# Mutating a nanobody against a bacterial metallophosphoesterase

The target was a TIGR00282 family metallophosphoesterase from Erysipelotrichia. The nanobody's site on it consisted of two helical stretches and the neighboring loops and strands, a surface mixing hydrophobic, polar and acidic side chains.

Target sequence: MLRVLFVGDIVGKQGRKALSNHLPFLQEKYNYDLLIVNGENSAHGKGITKKIYDFFINLGVDCITMGNHTFSKDNIFTFIDDAGKLIRPANLEPENFGKAVHLIEFKNKKIGIFNVCGSIFMTNTTKTPFEALEKLLKDNPCDIKIVDIHAEATSEKYAFMQYFKKEVQMIVGTHTHIQTADEAIFDRCAFICDVGMTGPYNSVLGRDTDEVLTSMLDEIKTRYTISTEEAILSAVVVDIDLSELKAIKIERIQIRP

Starting nanobody (VHH) sequence: QVQLVESGGALVQPGGSLRLSCAASGFTGRPLQMSWYRQAPGKEREWVAAILFSPDSASYEDSVKGRFTISRDDARNTVYLQMNSLKPEDTAVYYCARRIKEGGLRLKYWGQGTQVTVSS

This is the structural model for those sequences.
Amino acid sequence: MLRVLFVGDIVGKQGRKALSNHLPFLQEKYNYDLLIVNGENSAHGKGITKKIYDFFINLGVDCITMGNHTFSKDNIFTFIDDAGKLIRPANLEPENFGKAVHLIEFKNKKIGIFNVCGSIFMTNTTKTPFEALEKLLKDNPCDIKIVDIHAEATSEKYAFMQYFKKEVQMIVGTHTHIQTADEAIFDRCAFICDVGMTGPYNSVLGRDTDEVLTSMLDEIKTRYTISTEEAILSAVVVDIDLSELKAIKIERIQIRP
Amino acid sequence: QVQLVESGGALVQPGGSLRLSCAASGFTGRPLQMSWYRQAPGKEREWVAAILFSPDSASYEDSVKGRFTISRDDARNTVYLQMNSLKPEDTAVYYCARRIKEGGLRLKYWGQGTQVTVSS
């Protein structure tokens, strides 16, 4: 049996704080084997820094997935190729920095963690998530496949799951910051359309409410600002049968302030 | 040969205070967290509190929040549970546990337990 905890889009300082504050409880309650986080908003809402990468590693995170903001901070180029537990979307420009797969040995099985971006309503993608994952799976044979699809369009995420459901054991969506109540198992695959964010709860998707409202309603240019309100933690727990190579359970987690 | 040794369990009056200690030795894996559990007679073992090694972040079961404080002394490789405002329902054997990451695995080790009795 493999139990995976996947924590959705970590947003800024409050998101990082919520992760560390709740992790002792989550480990004791769920007794998970692997901890995966989406870190693409962890540095003030866009990207990740070396210091924040080390923070996640020190927490015992086994893999950090990213999204369309992977390259938003120039500092990423100073460390991404040496960050062994950080993966980024395979089909995001530029393709030649970092990696899109992390392989882990667990109980004589090879576990692959994969990261792709959706193409619909997304920028800087080089190919569809279907093409990207097919190539990754061919190039990185393993027993268990866990995929973070960082995508806007719910139809693209559902089509992606339906296409891969007989081969992949876990597909989770990220990006929209709203946890969807659609967690289910299709064939061998545990799926949720969006895990949701781990970030400021009383906010607009992690952004400061007054800043967003001023921009939208008063038509005044504002500075992108992350809320300082207490964070919600959003996650899923998935149980994967290692002998049958299939997911057998998925559970949604929300811990509101 | 890893070892966790609890101490400090005693008989105490309701409303009293007690400090439990858990000394760790022989561990080579990367430490993740230390935890306290308790087991009352005829009941299942239940989680009480946990603290991370990095950052210094603690969590508590609802019934002990505000009364119990978990802390650690890294120089002595020891974790503590300060228990205040003790109630008869806190009577249990208290166990410490340590989680480490070694060879890609999350391993959990238990101490032998220390008896806490809250009775008039």

On the target, one helical stretch ran from S20 to E28 and the other from F55 to L59, with N31, Y32, D33, G60 and D62 in nearby loops. The nanobody met this surface with all three binding loops (CDR1, CDR2 and CDR3) and part of its framework.

All structures and binding effects described here were predicted by computer, not measured. At each step, a script mutated the baseline, meaning the best nanobody design so far.

## Step 1: R99N/R106L

Two CDR3 arginines were replaced, one by asparagine and the other by leucine. R99 had formed a salt bridge with target E28, hydrogen-bonded to N31 and rested against Q27. Nanobody R106 had paired with target D62, lain against Y32 and D33, and hydrogen-bonded to Q27 and the backbone of D33 and G60.

Computed binding went down sharply, and the baseline was kept. The variant could not be placed reliably on the target. Losing two long, positive side chains beside acidic partners was the likely cause, though the cost of each could not be separated.

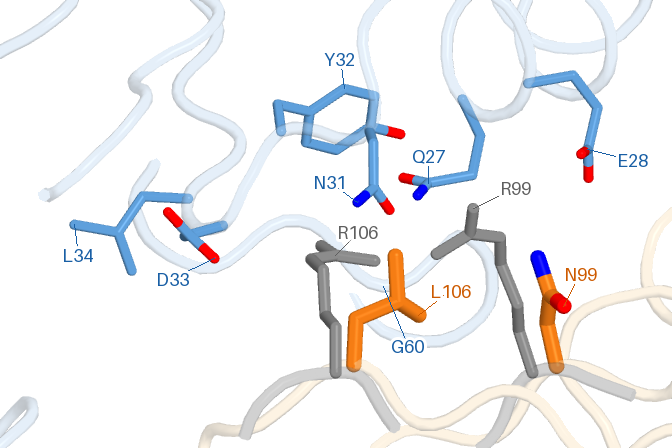
R99N/R106L, with old side chains in gray, new ones in orange, and target residues including Q27, E28, N31 and D33 in blue. Here and below, any dashes link polar atoms that lie close in one sampled model; only those that persist from model to model count as bonds in the text.

## Step 2: S57A

In CDR2, S57 lost its hydroxyl group to become alanine. The serine had touched target S20 and hydrogen-bonded to both the S20 backbone and N21.

The modelled interface improved, and S57A joined the baseline. Alanine still sat against target S20, without the hydrogen bonds. Those bonds may have been worth little, since a hydroxyl has to give up its bonds to water before it can make them with a protein.

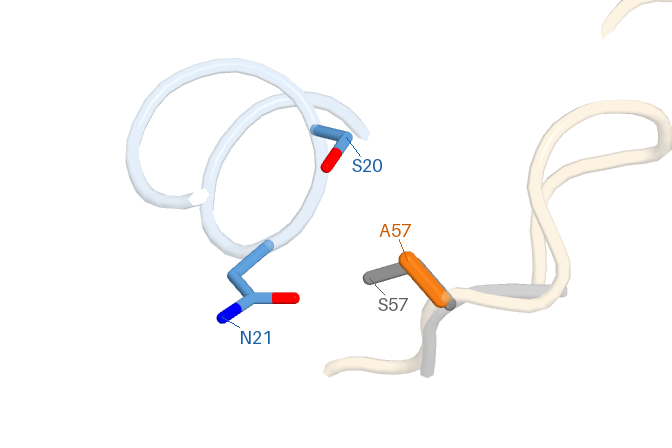
S57A beside target S20 and N21.

## Step 3: Q33N

Q33 in CDR1 was shortened by one carbon to asparagine. The glutamine had lain against target Q27 while hydrogen-bonding to E28 and the backbone of P24.

The predicted effect was strongly negative, so the mutation was dropped. No dependable binding arrangement emerged. Because asparagine has the same amide group as glutamine, the result suggested that reach mattered: a shorter side chain probably could not bridge the same partners.

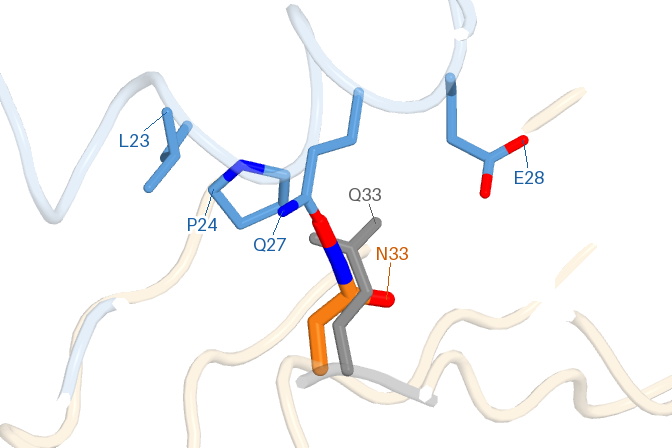
Q33N with target L23, P24, Q27 and E28.

## Step 4: Q33K

The same glutamine, with its links to target P24, Q27 and E28, was next changed to lysine, which is long and positively charged.

This mutation was predicted to diminish binding greatly, and Q33 stayed. The complex was too uncertain for new contacts to be read. Lysine could in principle pair with target E28, but length and charge were apparently no substitute for the hydrogen-bonding geometry of glutamine.

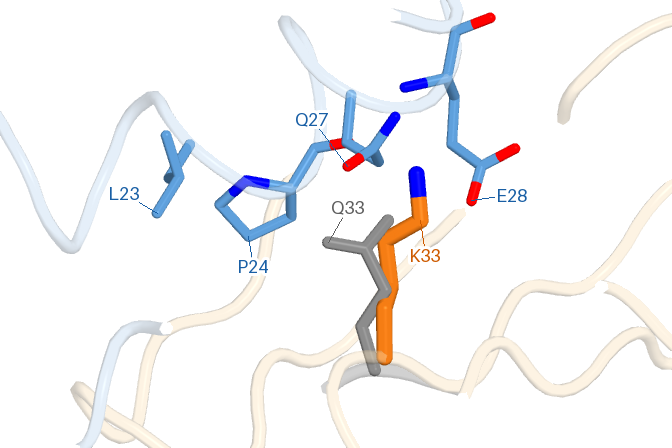
Q33K laid onto the baseline's pose, near target L23, P24, Q27 and E28.

## Step 5: S35H

Histidine replaced S35, a small CDR1 residue that had hydrogen-bonded to target E28.

The modelled interface deteriorated, and the variant was set aside. Histidine only grazed target P24 and E28. Nanobody Q33 also lost its hydrogen bonds to those residues, and framework W47 lost contact with target F25. The ring was probably too bulky for this spot, disturbing its neighbors without making a good contact of its own.

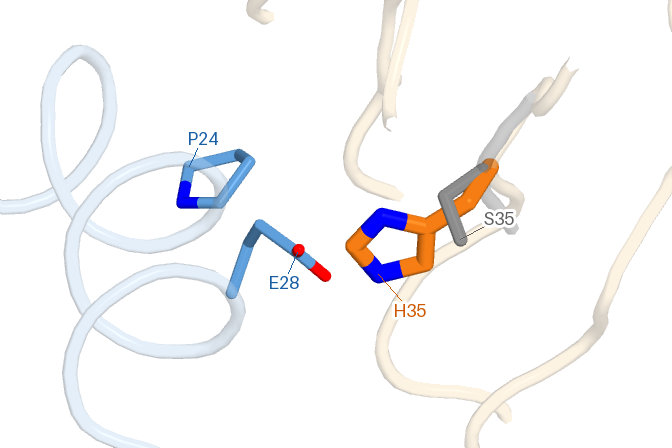
S35H next to target P24 and E28.

## Step 6: S54A/I100V

This step trimmed S54 in CDR2 to alanine and I100 in CDR3 to valine. The serine had just brushed target N58 and L59, while the isoleucine had no consistent contact with the target.

Computed binding was essentially unchanged, and neither mutation was carried forward. Alanine brushed the same residues, and valine stayed out of the interface. These conservative changes seemed to involve too little contact to matter.

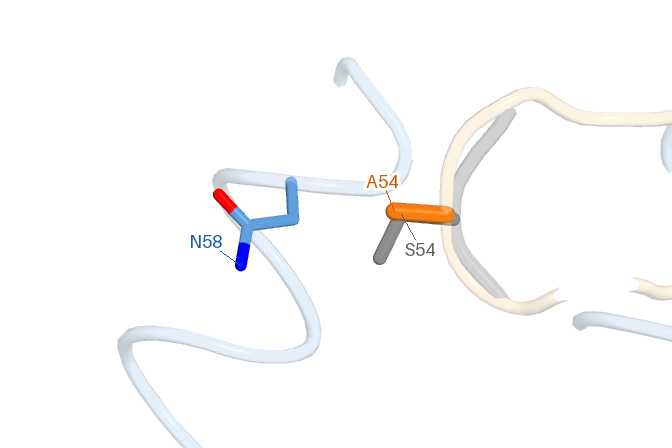
S54A near target N58.

## Step 7: P55T/K101L

P55 in CDR2 became threonine, and K101 in CDR3 became leucine. The proline had nestled against target S20, F55 and L59. The lysine had formed a salt bridge with target D62 but also sat near the positive charge of target K85.

Together, the mutations were predicted to boost binding, and both entered the baseline. Threonine hydrogen-bonded to target S20, while leucine made no lasting contact. Nanobody L52 gained contact with target L23, and nanobody S54 settled against target N58 and L59.

Removing the rigid proline may have let CDR2 seat more closely, and removing the lysine may have relieved repulsion. Neither mutation was tried alone, so the credit belonged to the pair.

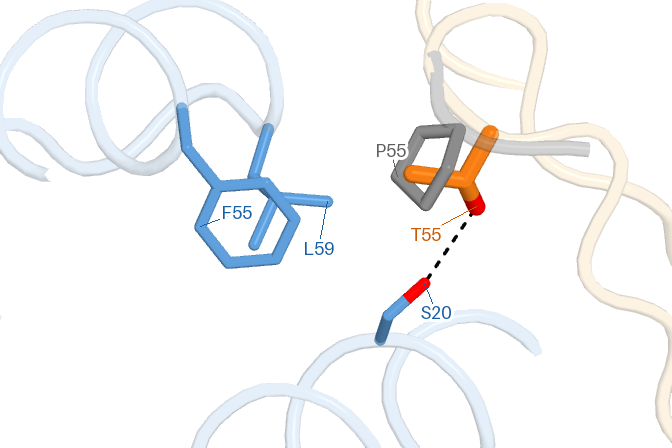
P55T with target S20, F55 and L59.

## Step 8: S59I

Nanobody S59, which had rested against target P24 and F25, was exchanged for the larger, hydrophobic isoleucine.

Computed binding fell steeply, and serine was retained. Isoleucine touched the same residues, but contacts disappeared between nanobody Y37 and target E28, nanobody W47 and target F25, and nanobody A50 and target P24. Although its chemistry matched its partners, the branched side chain probably wedged this face of the nanobody away from the helix.

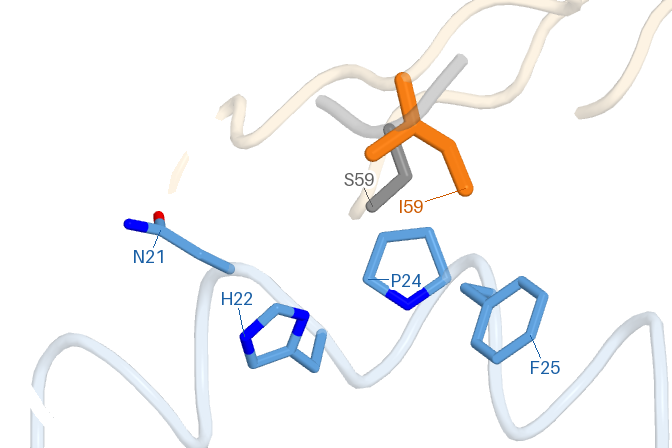
S59I beside target N21, H22, P24 and F25.

## Step 9: E102D

E102, a CDR3 residue without a regular partner on the target, was shortened to aspartate.

The predicted effect was about neutral, leaving the baseline as it was. Aspartate found no partner either. Keeping the same charge at a position outside the contact surface presumably changed little that the target could sense.

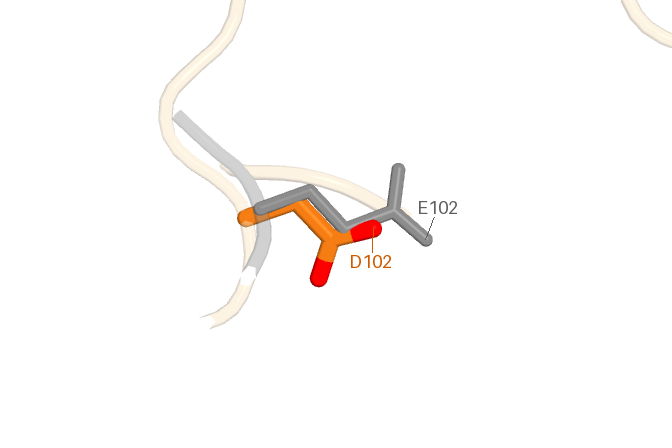
E102D, with no target residue close enough to be drawn.

## Step 10: M34D

In CDR1, hydrophobic M34 gave way to negatively charged aspartate. The methionine had made no sustained contact with the target.

Computed binding went up, and M34D became part of the baseline. Aspartate did not engage the target either. Elsewhere, nanobody R99 gained a hydrogen bond to the backbone of target Q27, while nanobody R106 lost its bond to that residue.

These contacts did not explain the gain. This position usually points into a nanobody's core, so a charge there would call for an experimental check on folding.

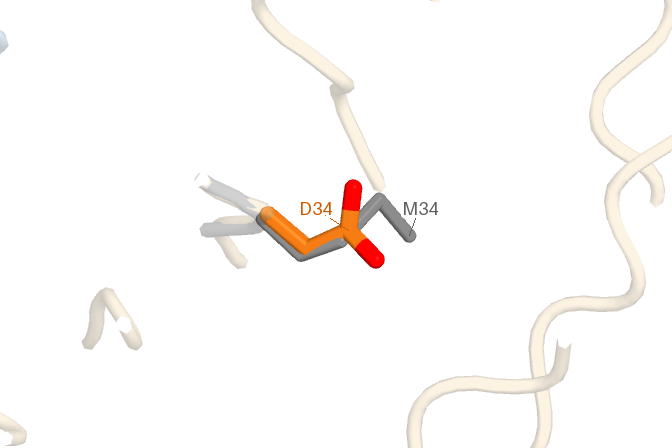
M34D, with no target residue near enough to appear.

## Step 11: R30G/A57L

R30 in CDR1 was cut back to glycine, and A57 in CDR2 was enlarged to leucine. The arginine had hydrogen-bonded to the backbone of target I57. The alanine by now only skimmed target S20, N21 and P24.

The modelled interface deteriorated badly, and both mutations were discarded. Glycine had no steady partner, while leucine pressed against target S20. Nanobody L52 lost contact with target S20 and L23, and nanobody S54 traded its contact with target L59 for a hydrogen bond to the N58 backbone. Crowding by leucine, the missing arginine or both could have been responsible.

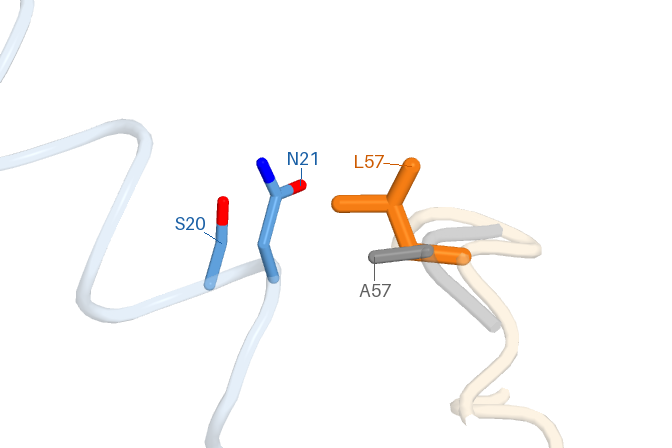
A57L next to target S20 and N21.

## Step 12: R106Y

Tyrosine took the place of R106 in CDR3. The arginine had lain against target Y32, hydrogen-bonded to the backbone of D33 and G60, and formed a salt bridge with D62.

The mutation was predicted to diminish binding severely and was not kept. As in step 1, which also removed this arginine, the nanobody had no well-defined position on the target. These target loops likely favored arginine because it can balance an acid while donating hydrogen bonds in several directions, which neither tyrosine nor leucine can do.

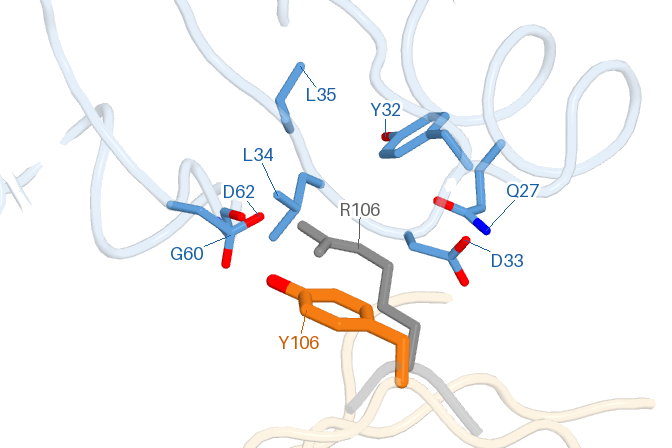
R106Y laid onto the baseline's pose, among target residues including Y32, D33, G60 and D62.

## Step 13: K108L

K108 in CDR3, a salt-bridge partner of target E28, was changed to leucine.

The predicted effect was negative, so lysine remained. Leucine made no stable contact. Nanobody R99 lost its packing against target E28 and its bond to the Q27 backbone, and nanobody S54 lost touch with target L59, although nanobody R106 regained a bond to target Q27. The lysine's salt bridge probably both contributed directly and helped position CDR3.

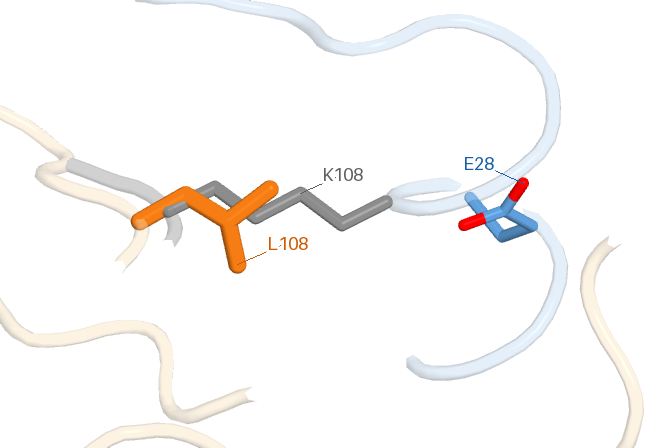
K108L near target E28.

## Step 14: R30T/S54M

Nanobody R30 became threonine, and S54 became methionine. The arginine had bonded to the backbone of target I57, and the serine had sat against target N58 and L59.

Computed binding went down, and the baseline stood. Methionine kept the serine's partners and also reached target F55, but threonine made no regular contact. The added packing may not have made up for the lost arginine. Both variants lacking R30 fared worse, though each carried a second mutation that could have been to blame.

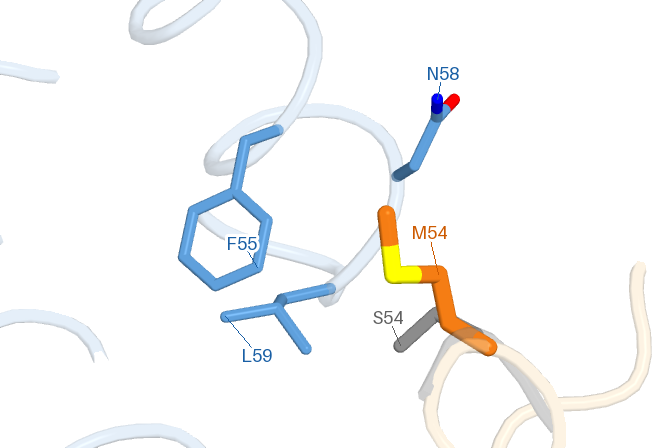
S54M with target F55, N58 and L59.

## Step 15: Q33Y

An aromatic tyrosine replaced nanobody Q33. In this baseline, the glutamine had touched target P24 and Q27 and hydrogen-bonded to E28 and the P24 backbone.

The modelled interface deteriorated greatly, and glutamine was kept. Tyrosine contacted target P24, Q27 and E28 and still hydrogen-bonded to E28, but the backbone bond was gone. Nanobody T55 gained contact with target F55, whereas framework W47 lost target F25 and E28, and nanobody L52 lost target L23. Taken with the asparagine and lysine results, this suggested that the position needed both glutamine's size and its amide.

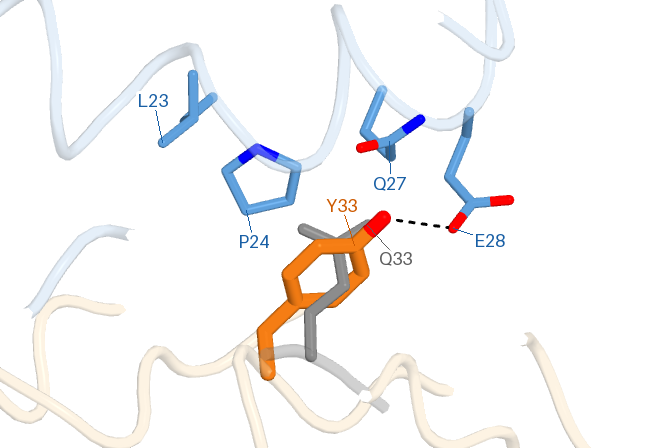
Q33Y beside target L23, P24, Q27 and E28.

## Step 16: A57V

Nanobody A57, in only glancing contact with target S20, N21 and P24, was enlarged to valine.

Computed binding declined, and alanine stayed. Valine leaned on target N21, while nanobody S59 lost contact with target F25. There appeared to be little room for a branched side chain here, a reading that also fitted the leucine variant in step 11.

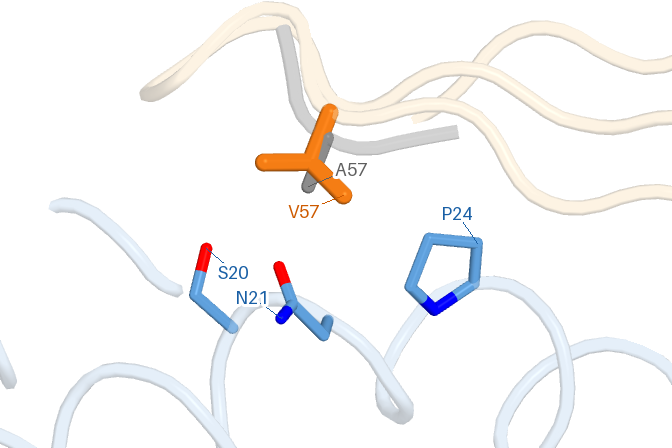
A57V with target S20, N21 and P24.

## Step 17: S35R/A50D

Two small nanobody residues became charged, S35 as arginine and A50 as aspartate. The serine had rested against target E28, and the alanine against target P24.

The predicted effect was heavily negative, and the pair was rejected. No trustworthy placement on the target was found. Arginine may have been too large for its position, as histidine seemed to be, and aspartate may have buried a charge against the target's proline ring. Their separate effects remained unknown.

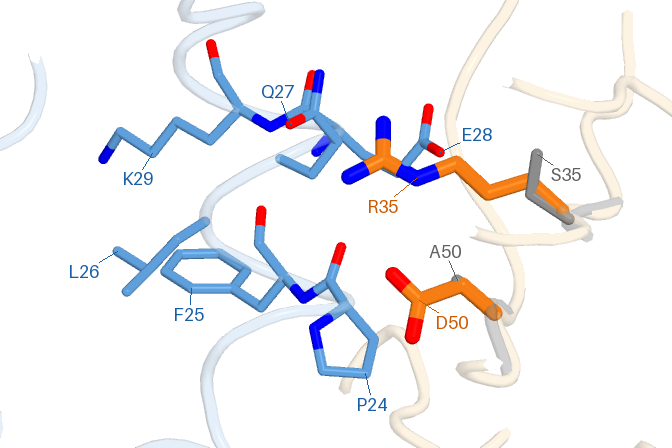
S35R/A50D laid onto the baseline's pose, near target residues including P24, F25, Q27 and E28.

## The final design: M34D/P55T/S57A/K101L

The best design was the baseline reached in step 10. It was predicted to bind far better than the starting nanobody, and its interface was modelled with confidence.

Final sequence: QVQLVESGGALVQPGGSLRLSCAASGFTGRPLQDSWYRQAPGKEREWVAAILFSTDAASYEDSVKGRFTISRDDARNTVYLQMNSLKPEDTAVYYCARRILEGGLRLKYWGQGTQVTVSS

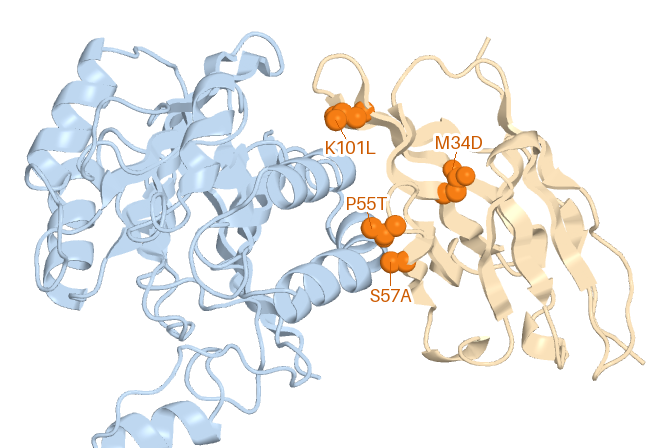
The whole final complex, with the target in pale blue, the nanobody in pale orange and the M34D/P55T/S57A/K101L side chains as orange spheres.

## What this target wants from a binder

The predictions favored a polar network centered on target E28, with salt bridges from nanobody R99 and K108 and hydrogen bonds from nanobody Q33 and Y37. Glutamine at nanobody position 33 did far better than every alternative tried. A second anchor was nanobody R106, whose arginine suited target D62 and the nearby loop backbone.

Along the target helix from S20 to E28, the models favored small side chains at nanobody positions 35, 57 and 59, and possibly 50. These apparently let the nanobody's larger Y37, W47 and L52 lie against the helix. Threonine at nanobody position 55 and leucine at 101 were favored as a pair, and aspartate at 34 for reasons the contacts left unclear.

The predictions argued against replacing nanobody Q33 or removing the positive charges at 106 and 108, and less directly those at 99 and 30. They also argued against adding bulk where the nanobody lay close to that helix, because larger side chains there repeatedly cost their neighbors contacts.